# Variants of a minibinder against an AcrR family regulator

The target is an AcrR family transcriptional regulator from Actinomycetes.

Target sequence: MSSGTTAPGPAAGSAYPLRRRAGGKRRDEVLDHVIAVIADRGYDRTRFTDVAKVSKVAVSTLQFHFGSHEDMLIEALHRSTEREVSAMEAVVGPDDPPWRTLTALVDRALDPEARVTGRMLLEFWHACARDPELRDVGAVLCDRYRQPFVAAIRAGIDRGDFTTDSDPVDLVTVLNGILEGLIIPRVLDHDYYDPPKVRAIVLRALAALLGVPPTT

Starting binder sequence: SRRKKIVLWIVDLLFSTINYVGGNFDDLMRELDEIQRIVEGDPDISDDTLKQKRRELMDIFKEFQRRDQ

Structure prediction before any mutation:
């Protein structure tokens, strides 16, 4: 859910779907089951029958509501990724100093308890990279994901908290590249991946790039 | 259809992104609303129309990015 300014009128029709193919609420419940099955088995090994067992919905009903097996999985990945983007947007407190906001965003992105979420992001990005029809969705979602970071950096520059010669957009491109790359060792449960040490290094680098004094 | 889902996902994402950023984007929000109305209101919408609407959405996205800089 976006945490920004609520737009009057035009936002009334912002949610998809047009109709409740599985009764709406039930469709969302099935998609949550699909996410859980993908998290457990991986995208390539998730079948209608696996989802049917967990959701207690017949395969024929799943096919009727979602279409192809691939369409069901892609919709589940989209739902999972969109929820993570909404969660990142919700990290921002309206009165938080910009550096605290950036720290909270980094903490969310590096959360060791978000292993399932990291895997879903990797699967979704892979789907977008592979499928030309999804590339536009991926591009817009990626831009939405970066907005809380850009806004926090801009706010810090405007307040005089940060000093940098670099464009905030470019800084976030690099920062998010680093944070997304760290999903891999987290998902693989790498023995020497030490979340507190990684966090400290990321924040030290970010502080240096933004002219934030050490120990403040 | 799959194309219809994708168009509506882009509409939702653009609404959410522009609302989060804030500022004066009422014209773009009205364009998004009209695209949503056309796509949701036509159960027999053609693939050609959906491709055109997706292109219009990506133009809105590019214009948003240009003005937000």
């Amino acid at each position: 859910m976006s945490s920004g300014t609520t737009a009057p009128g035009p936002a009334a029709g912002s949610a998809y779907p047009l109709r409740r193919r599985a009764g709406g609420k039930r469709r969302d419940e099935v998609l949550d089951h699909v996410i859980a099955v993908i998290a457990d088995r991986g995208y390539d090994r998730t079948r209608f029958t696996d989802v049917a067992k967990v959701s207690k919905v017949a395969v024929s009903t799943l096919q009727f509501h979602f279409g192809s097996h691939e369409d069901m999985l892609i919709e589940a990945l989209h739902r999972s990724t969109e929820r993570e983007v909404s969660a990142m947007e919700a990290v921002v407190g309206p009165d938080d100093p910009p550096w605290r906001t950036l720290t909270a965003l980094v903490d969310r992105a590096l959360d060791p308890e978000a292993r399932v979420t990291g895997r879903m992001l990797l699967e979704f990005w892979h789907a977008c990279a592979r499928d030309p029809e999804l590339r536009d969705v991926g591009a817009v979602l990626c831009d939405r994901y970066r907005q809380p970071f850009v806004a926090a950096i801009r706010a810090g520059i405007d307040r005089g908290d940060f000093t940098t010669d670099s464009d905030p957009v470019d800084l976030v491109t690099v920062l998010n590249g680093i944070l997304e790359g760290l999903i891999i060792p987290r998902v693989l449960d790498h023995d020497y991946y030490d979340p507190p040490k990684v966090r400290a290094i990321v924040l030290r680098a970010l502080a240096a790039l933004l002219g934030v004094p050490p120990t403040t | 259809s799959r194309r219809k889902k994708i168009v509506l996902w882009i509409v939702d994402l653009l609404f959410s992104t522009i609302n989060y950023v804030g500022g004066n984007f009422d014209d773009l929000m009205r364009e998004l609303d009209e695209i949503q109305r056309i796509v949701e209101g036509d159960p027999d919408i053609s693939d050609d129309t959906l491709k055109q609407k997706r292109r219009e959405l990506m133009d809105i996205f590019k214009e948003f990015q240009r003005r937000d800089q």

All structures and binding outcomes here are computed predictions, and none has been checked by experiment.

1. R30A is likely a large setback for binding. In the starting design, which is the first incumbent, R30 sits on the binder's second helix and has no consistent contact with the target. With alanine there, the binder can no longer be placed reliably on the target. The contacts do not explain this result, and the swap is dropped.

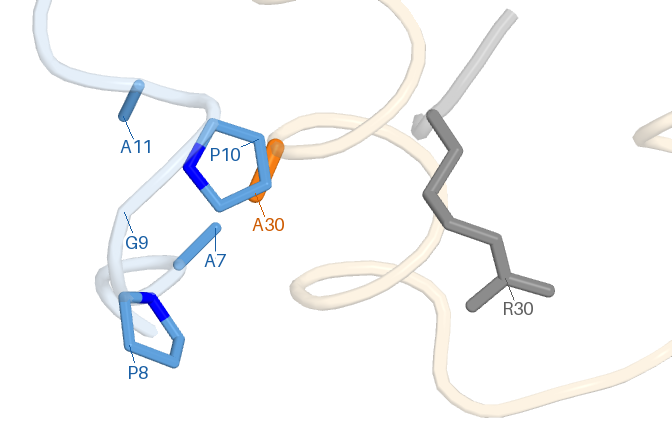
R30A is overlaid on the starting pose near target P8, G9 and P10, with the old side chain in gray, the new one in orange and target residues in blue. The close-ups each come from a single predicted structure, whose polar contacts are dashed; only those that persist from model to model count as bonds in the text.

2. With W9L and S16W together, the binder is predicted to hold the target far more loosely. On the incumbent's first helix, W9 lies against target I74, E75, H78 and V137, and S16 rests on target R144. The variant has no dependable binding mode. Leucine may cover too little of the surface that the broad indole ring spans, or tryptophan may be too bulky in place of serine, but neither swap is tested alone.

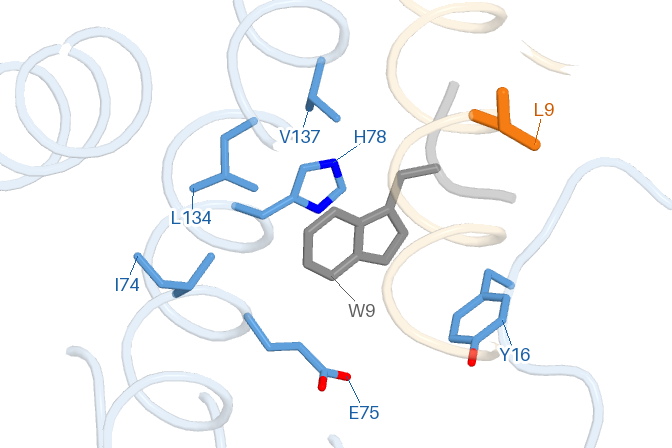
W9L is overlaid on the incumbent's pose among target I74, E75, H78 and V137.

3. D12M is expected to weaken binding sharply. Binder D12, on the first helix, touches target S14, whereas the methionine variant finds no clear position on the target. The swap trades a short, charged side chain for a longer nonpolar one, although the modest original contact hardly accounts for so large a loss.

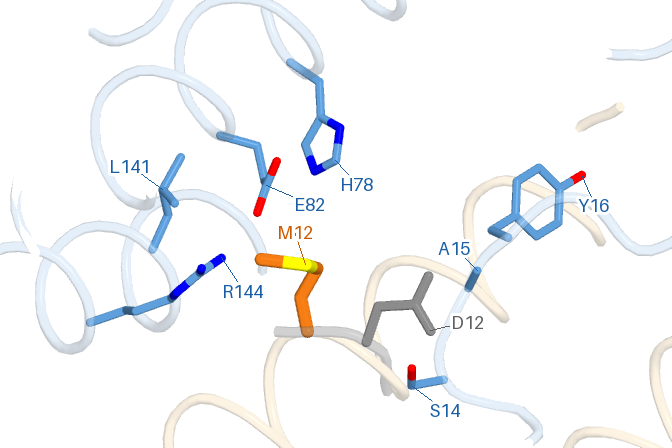
D12M is superimposed on the incumbent's pose beside target S14, Y16, H78 and R144.

4. The model estimates that Y20F greatly diminishes binding. Y20 sits near the end of the binder's first helix, against target E89, Q147 and P148, and the placement of the binder becomes uncertain after the swap. Phenylalanine keeps the ring and lacks only the hydroxyl, which suggests that a polar tip suits the neighboring glutamate and glutamine, though no specific hydrogen bond is identified.

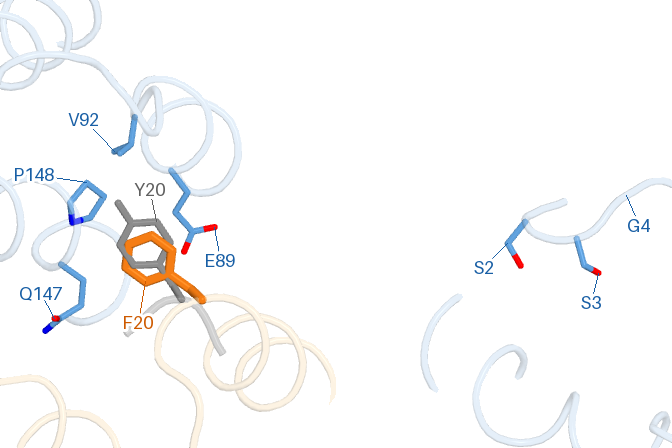
Y20F is shown with target E89, V92, Q147 and P148.

5. With T17M, the binder likely ranks far below the incumbent. T17, on the first helix, leans on target R144, and the variant yields no trustworthy complex. A plausible reading is that compact threonine fits a close approach between binder and target helices that leaves little room for methionine. The starting design remains the incumbent.

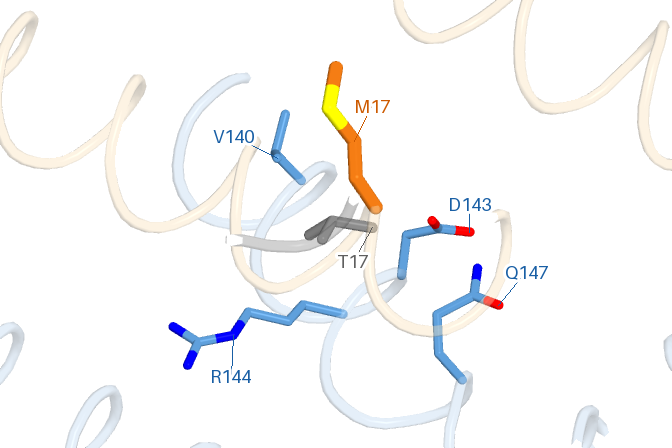
T17M is overlaid on the incumbent's pose near target V140, D143, R144 and Q147.

6. The pairing of L13I and F15I is likely an improvement. Both swaps lie on the first helix. Binder L13 meets target V140 and L141, and isoleucine keeps these nonpolar partners while also reaching target R144. Binder F15 rests on target S14, whereas I15 only grazes target Y16. Elsewhere, binder I10 gains contact with target V140 and binder R54 gains a hydrogen bond to the backbone of target P132, while binder R2 loses its salt bridge to target E133. A closer fit around target V140 may explain the gain, but the credit cannot be assigned to either swap. Both are carried forward in the new incumbent.

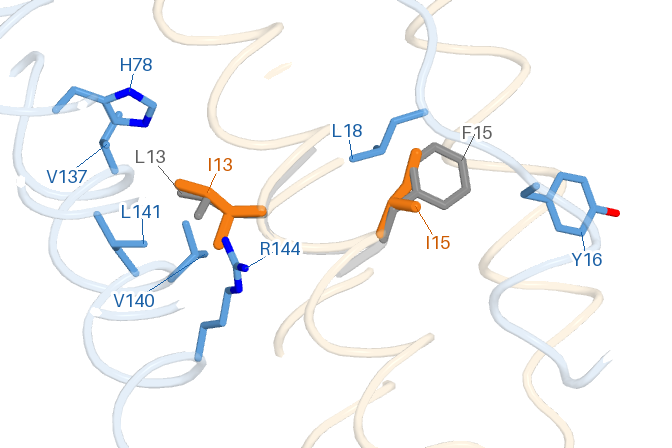
L13I and F15I are shown with target Y16, L18, V140, L141 and R144.

7. For F61R, the prediction is a much looser hold on the target. F61, on the binder's third helix, lies across target V140 and D143. Arginine could in principle pair with that aspartate, yet the variant settles into no convincing arrangement. The position probably needs a nonpolar surface against the valine more than it needs a complementary charge.

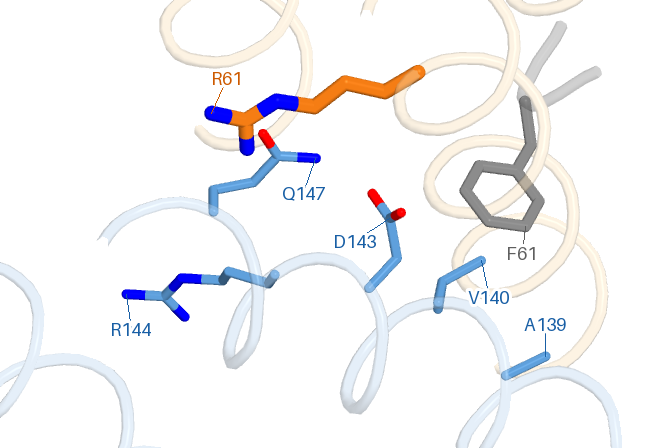
F61R is superimposed on the incumbent's pose beside target A139, V140 and D143.

8. L14Y is expected to weaken binding substantially. Binder L14, on the first helix, sits against target V140, which the tyrosine only brushes. A salt bridge between binder E40 and target R21 also disappears. The larger, more polar ring seems unable to take leucine's place, and the disturbance appears to spread beyond the swapped position.

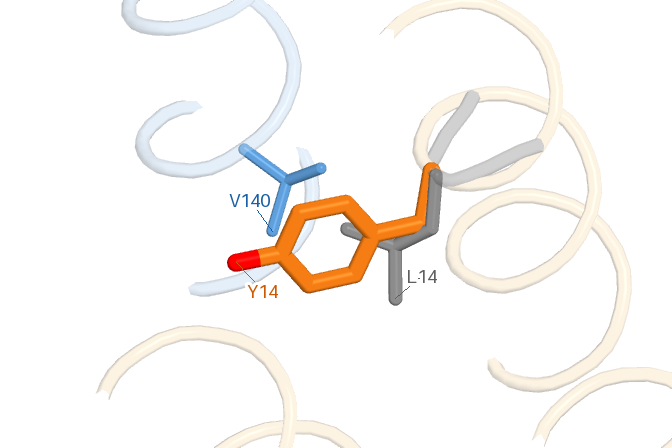
L14Y is shown next to target V140.

9. The model estimates that Q36F combined with R54Q severely diminishes binding. Binder Q36, on the second helix, touches target R19. Binder R54, on the third, forms a salt bridge with target D136 and hydrogen bonds to the backbone of target P132 and E133, despite the nearby positive charge of target R135. The variant cannot be positioned with confidence. Losing the arginine's charge and reach on this acidic stretch is a plausible cause, but the phenylalanine could also be responsible.

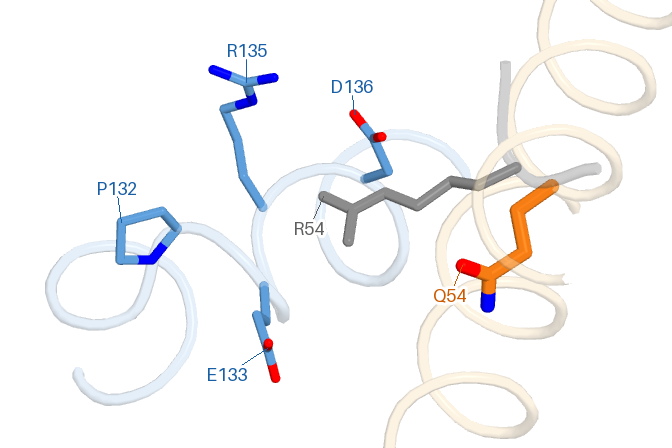
R54Q is overlaid on the incumbent's pose near target P132, E133, R135 and D136.

10. With R3E and F61L, the binder likely ranks alongside the incumbent. On the first helix, R3 forms a salt bridge with target E133; glutamate stays in contact but puts like charges together. On the third helix, L61 retains the contacts of F61 with target V140 and D143. Binder E40 loses its salt bridge to target R21, and binder R54 loses its hydrogen bonds to the target backbone. Unless the swaps offset each other, the charge at binder position 3 seems dispensable, and leucine seems to supply the nonpolar surface at position 61 that arginine does not. Neither swap is kept.

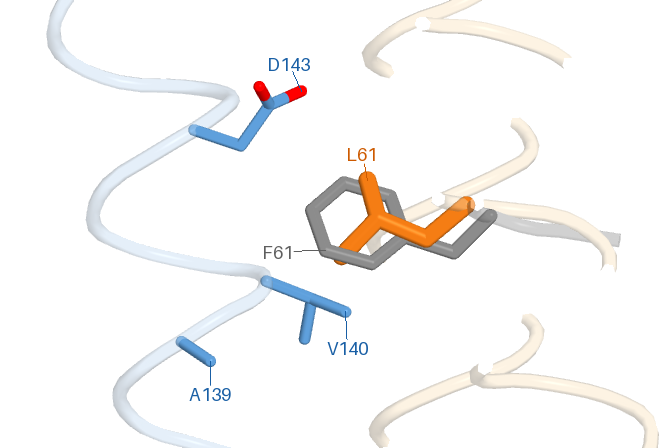
F61L is shown with target A139, V140 and D143.

11. N19I is likely a major setback. N19, on the binder's first helix, makes only glancing contact with target S14 and Y16, yet the isoleucine variant has no well-defined place on the target. The swap replaces a polar amide with a branched nonpolar group, but such slight contacts leave the size of the effect unexplained.

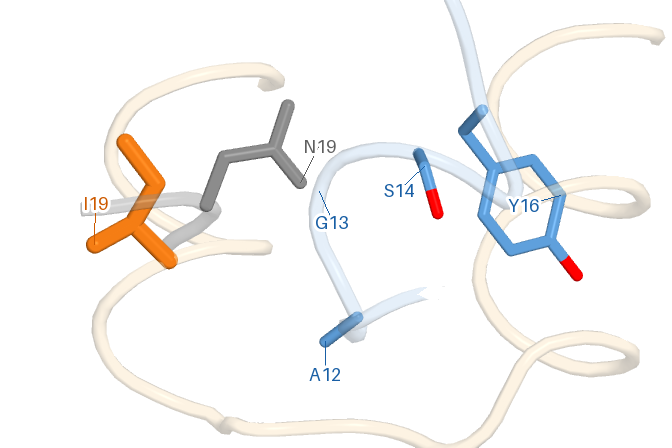
N19I is superimposed on the incumbent's pose near target A12, G13, S14 and Y16.

12. With M58K, the binder is modelled as gripping the target far more loosely. M58, on the third helix, lies against target D136 and V140, and no reliable complex emerges with lysine. Although lysine is similarly long and flexible and could pair with the aspartate, burying its charge beside the valine probably costs more than that pairing returns.

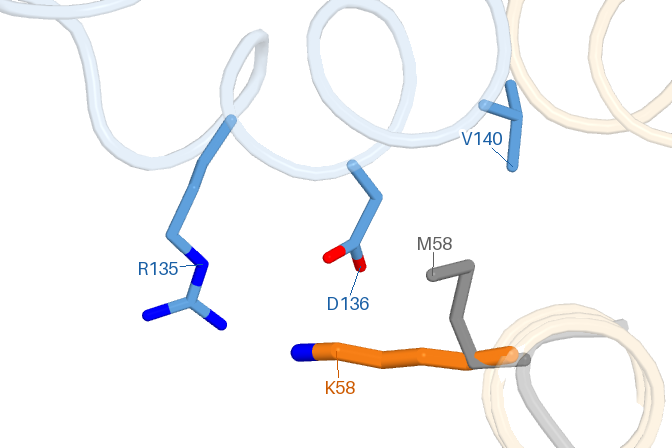
M58K is overlaid on the incumbent's pose beside target R135, D136 and V140.

13. Q65K is expected to weaken binding greatly. In the incumbent, Q65 on the third helix just reaches target D143. Lysine offers that aspartate an opposite charge, but the variant's position on the target is unresolved. The light original contact gives no clear reason for the loss, and the outcome suggests that a nearby acid is not enough to make lysine favorable.

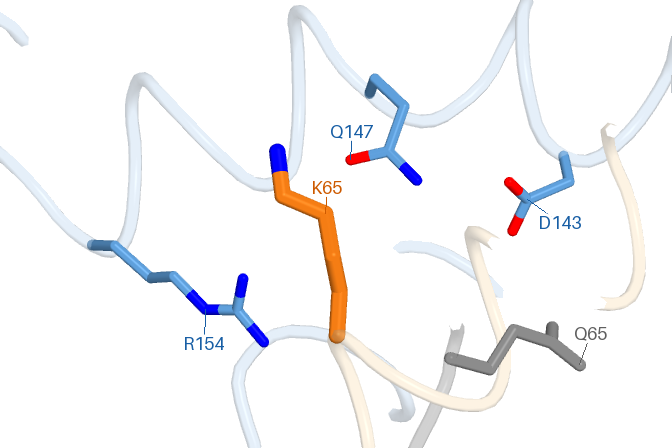
Q65K is superimposed on the incumbent's pose near target D143, Q147 and R154.

14. The model estimates that R2K together with L14K strongly diminishes binding. On the first helix, R2 forms salt bridges with target D71 and D131, whereas K2 pairs with target D131 and E133. Binder K14 still meets target V140, as leucine does, but brings a charge to a nonpolar contact. The binder shifts, losing the contact of its R3 with target E133, the salt bridge of its E40 with target R21, and the hydrogen bond of its R54 to the backbone of target P132. Either swap could drive the shift, though L14Y also points to sensitivity at position 14.

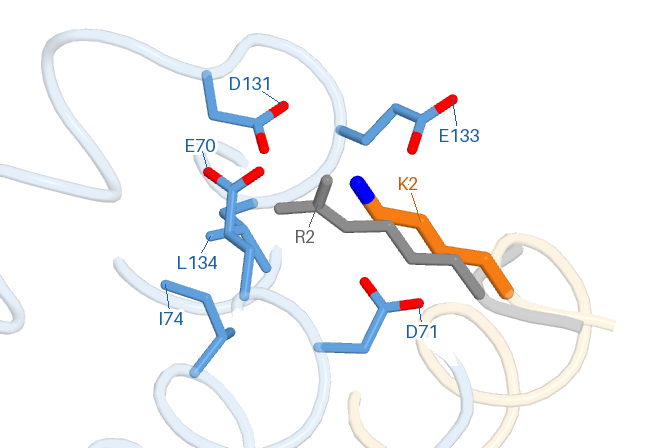
R2K is shown with target E70, D71, D131 and E133.

15. With I6Y, the binder likely ranks above the incumbent. I6, on the first helix, nestles against target E133, L134 and V137. Tyrosine preserves those contacts and adds a hydrogen bond to target D131, so it appears to suit a nonpolar patch with an acidic rim. Binder R2 exchanges its salt bridge to target D131 for one to target E70. Farther along, binder I18 gains contact with target Y16 and binder N19 hydrogen bonds to that residue's backbone, while binder R54 gives up its bonds to the backbone of target P132 and E133. I6Y is carried forward with L13I and F15I.

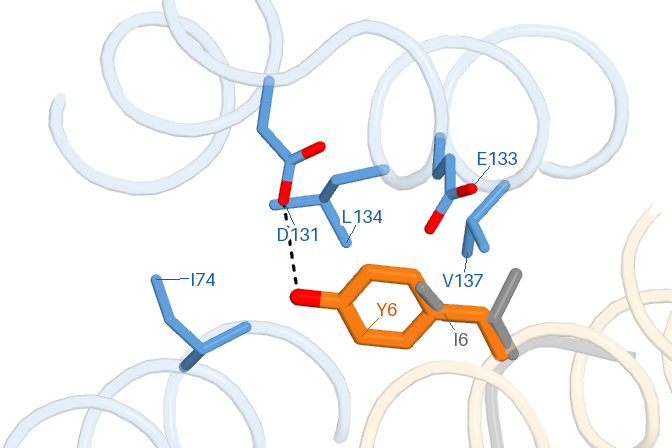
I6Y is shown among target D131, E133, L134 and V137.

16. R3K is likely a wash. At this first-helix position, lysine rests against target E133 and forms a salt bridge with it, just as arginine does. Taken with the variant containing R3E, this suggests that the position tolerates long, charged side chains of either sign. The incumbent keeps R3.

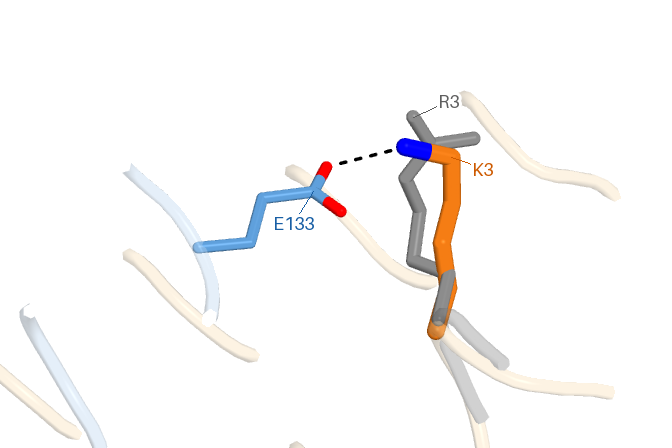
R3K is shown beside target E133.

17. For I18L, the prediction is binding much like the incumbent's. I18, on the first helix, touches target Y16, whereas leucine has no lasting contact with the target. Binder N19 also loses its contact and hydrogen bond with target Y16, and binder I15 parts from target L18. These interactions with a target loop therefore seem to contribute little, and the swap is not kept.

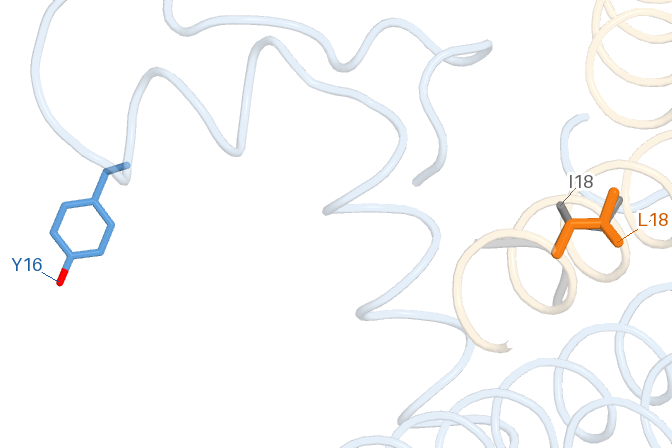
I18L is shown next to target Y16.

The best design overall is variant 15, which carries I6Y, L13I and F15I. It ranks far above the starting design in predicted binding, and its interface is modelled with confidence.

Final binder sequence: SRRKKYVLWIVDILISTINYVGGNFDDLMRELDEIQRIVEGDPDISDDTLKQKRRELMDIFKEFQRRDQ

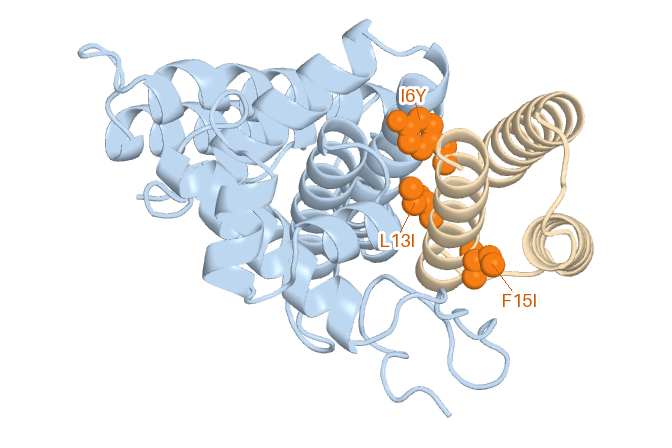
The final complex is shown with the target in pale blue, the binder in pale orange and the side chains changed by I6Y, L13I and F15I as orange spheres.

The predictions favor a binder whose first and third helices present a nonpolar face to target V137, V140 and L141. On the first helix, this face comprises W9, I10, I13 and L14, with I13 favored as part of a pair with I15. On the third, it comprises M58 and a nonpolar residue at position 61, either phenylalanine or apparently leucine. Tyrosine is preferred toward both ends of the first helix, where a ring can lie against the target and a hydroxyl has polar neighbors: binder Y6 by target D131, and binder Y20 by target E89 and Q147. Compact side chains appear to suit binder positions 16 and 17, facing target R144 and Q147.

Around this center, the favored design sets binder R2 against target E70 and D71, and binder R54 against target E133 and D136, although neither arginine is tested alone. Binder positions 3 and 18 appear tolerant, while D12, N19, R30 and Q65 are each preferred to the one replacement tried, for reasons their contacts leave open. The predictions disfavor added bulk at binder positions 14 and 17, removal of the hydroxyl at position 20, and positive charge on the side chains that cover target V140, even when a target aspartate lies close by.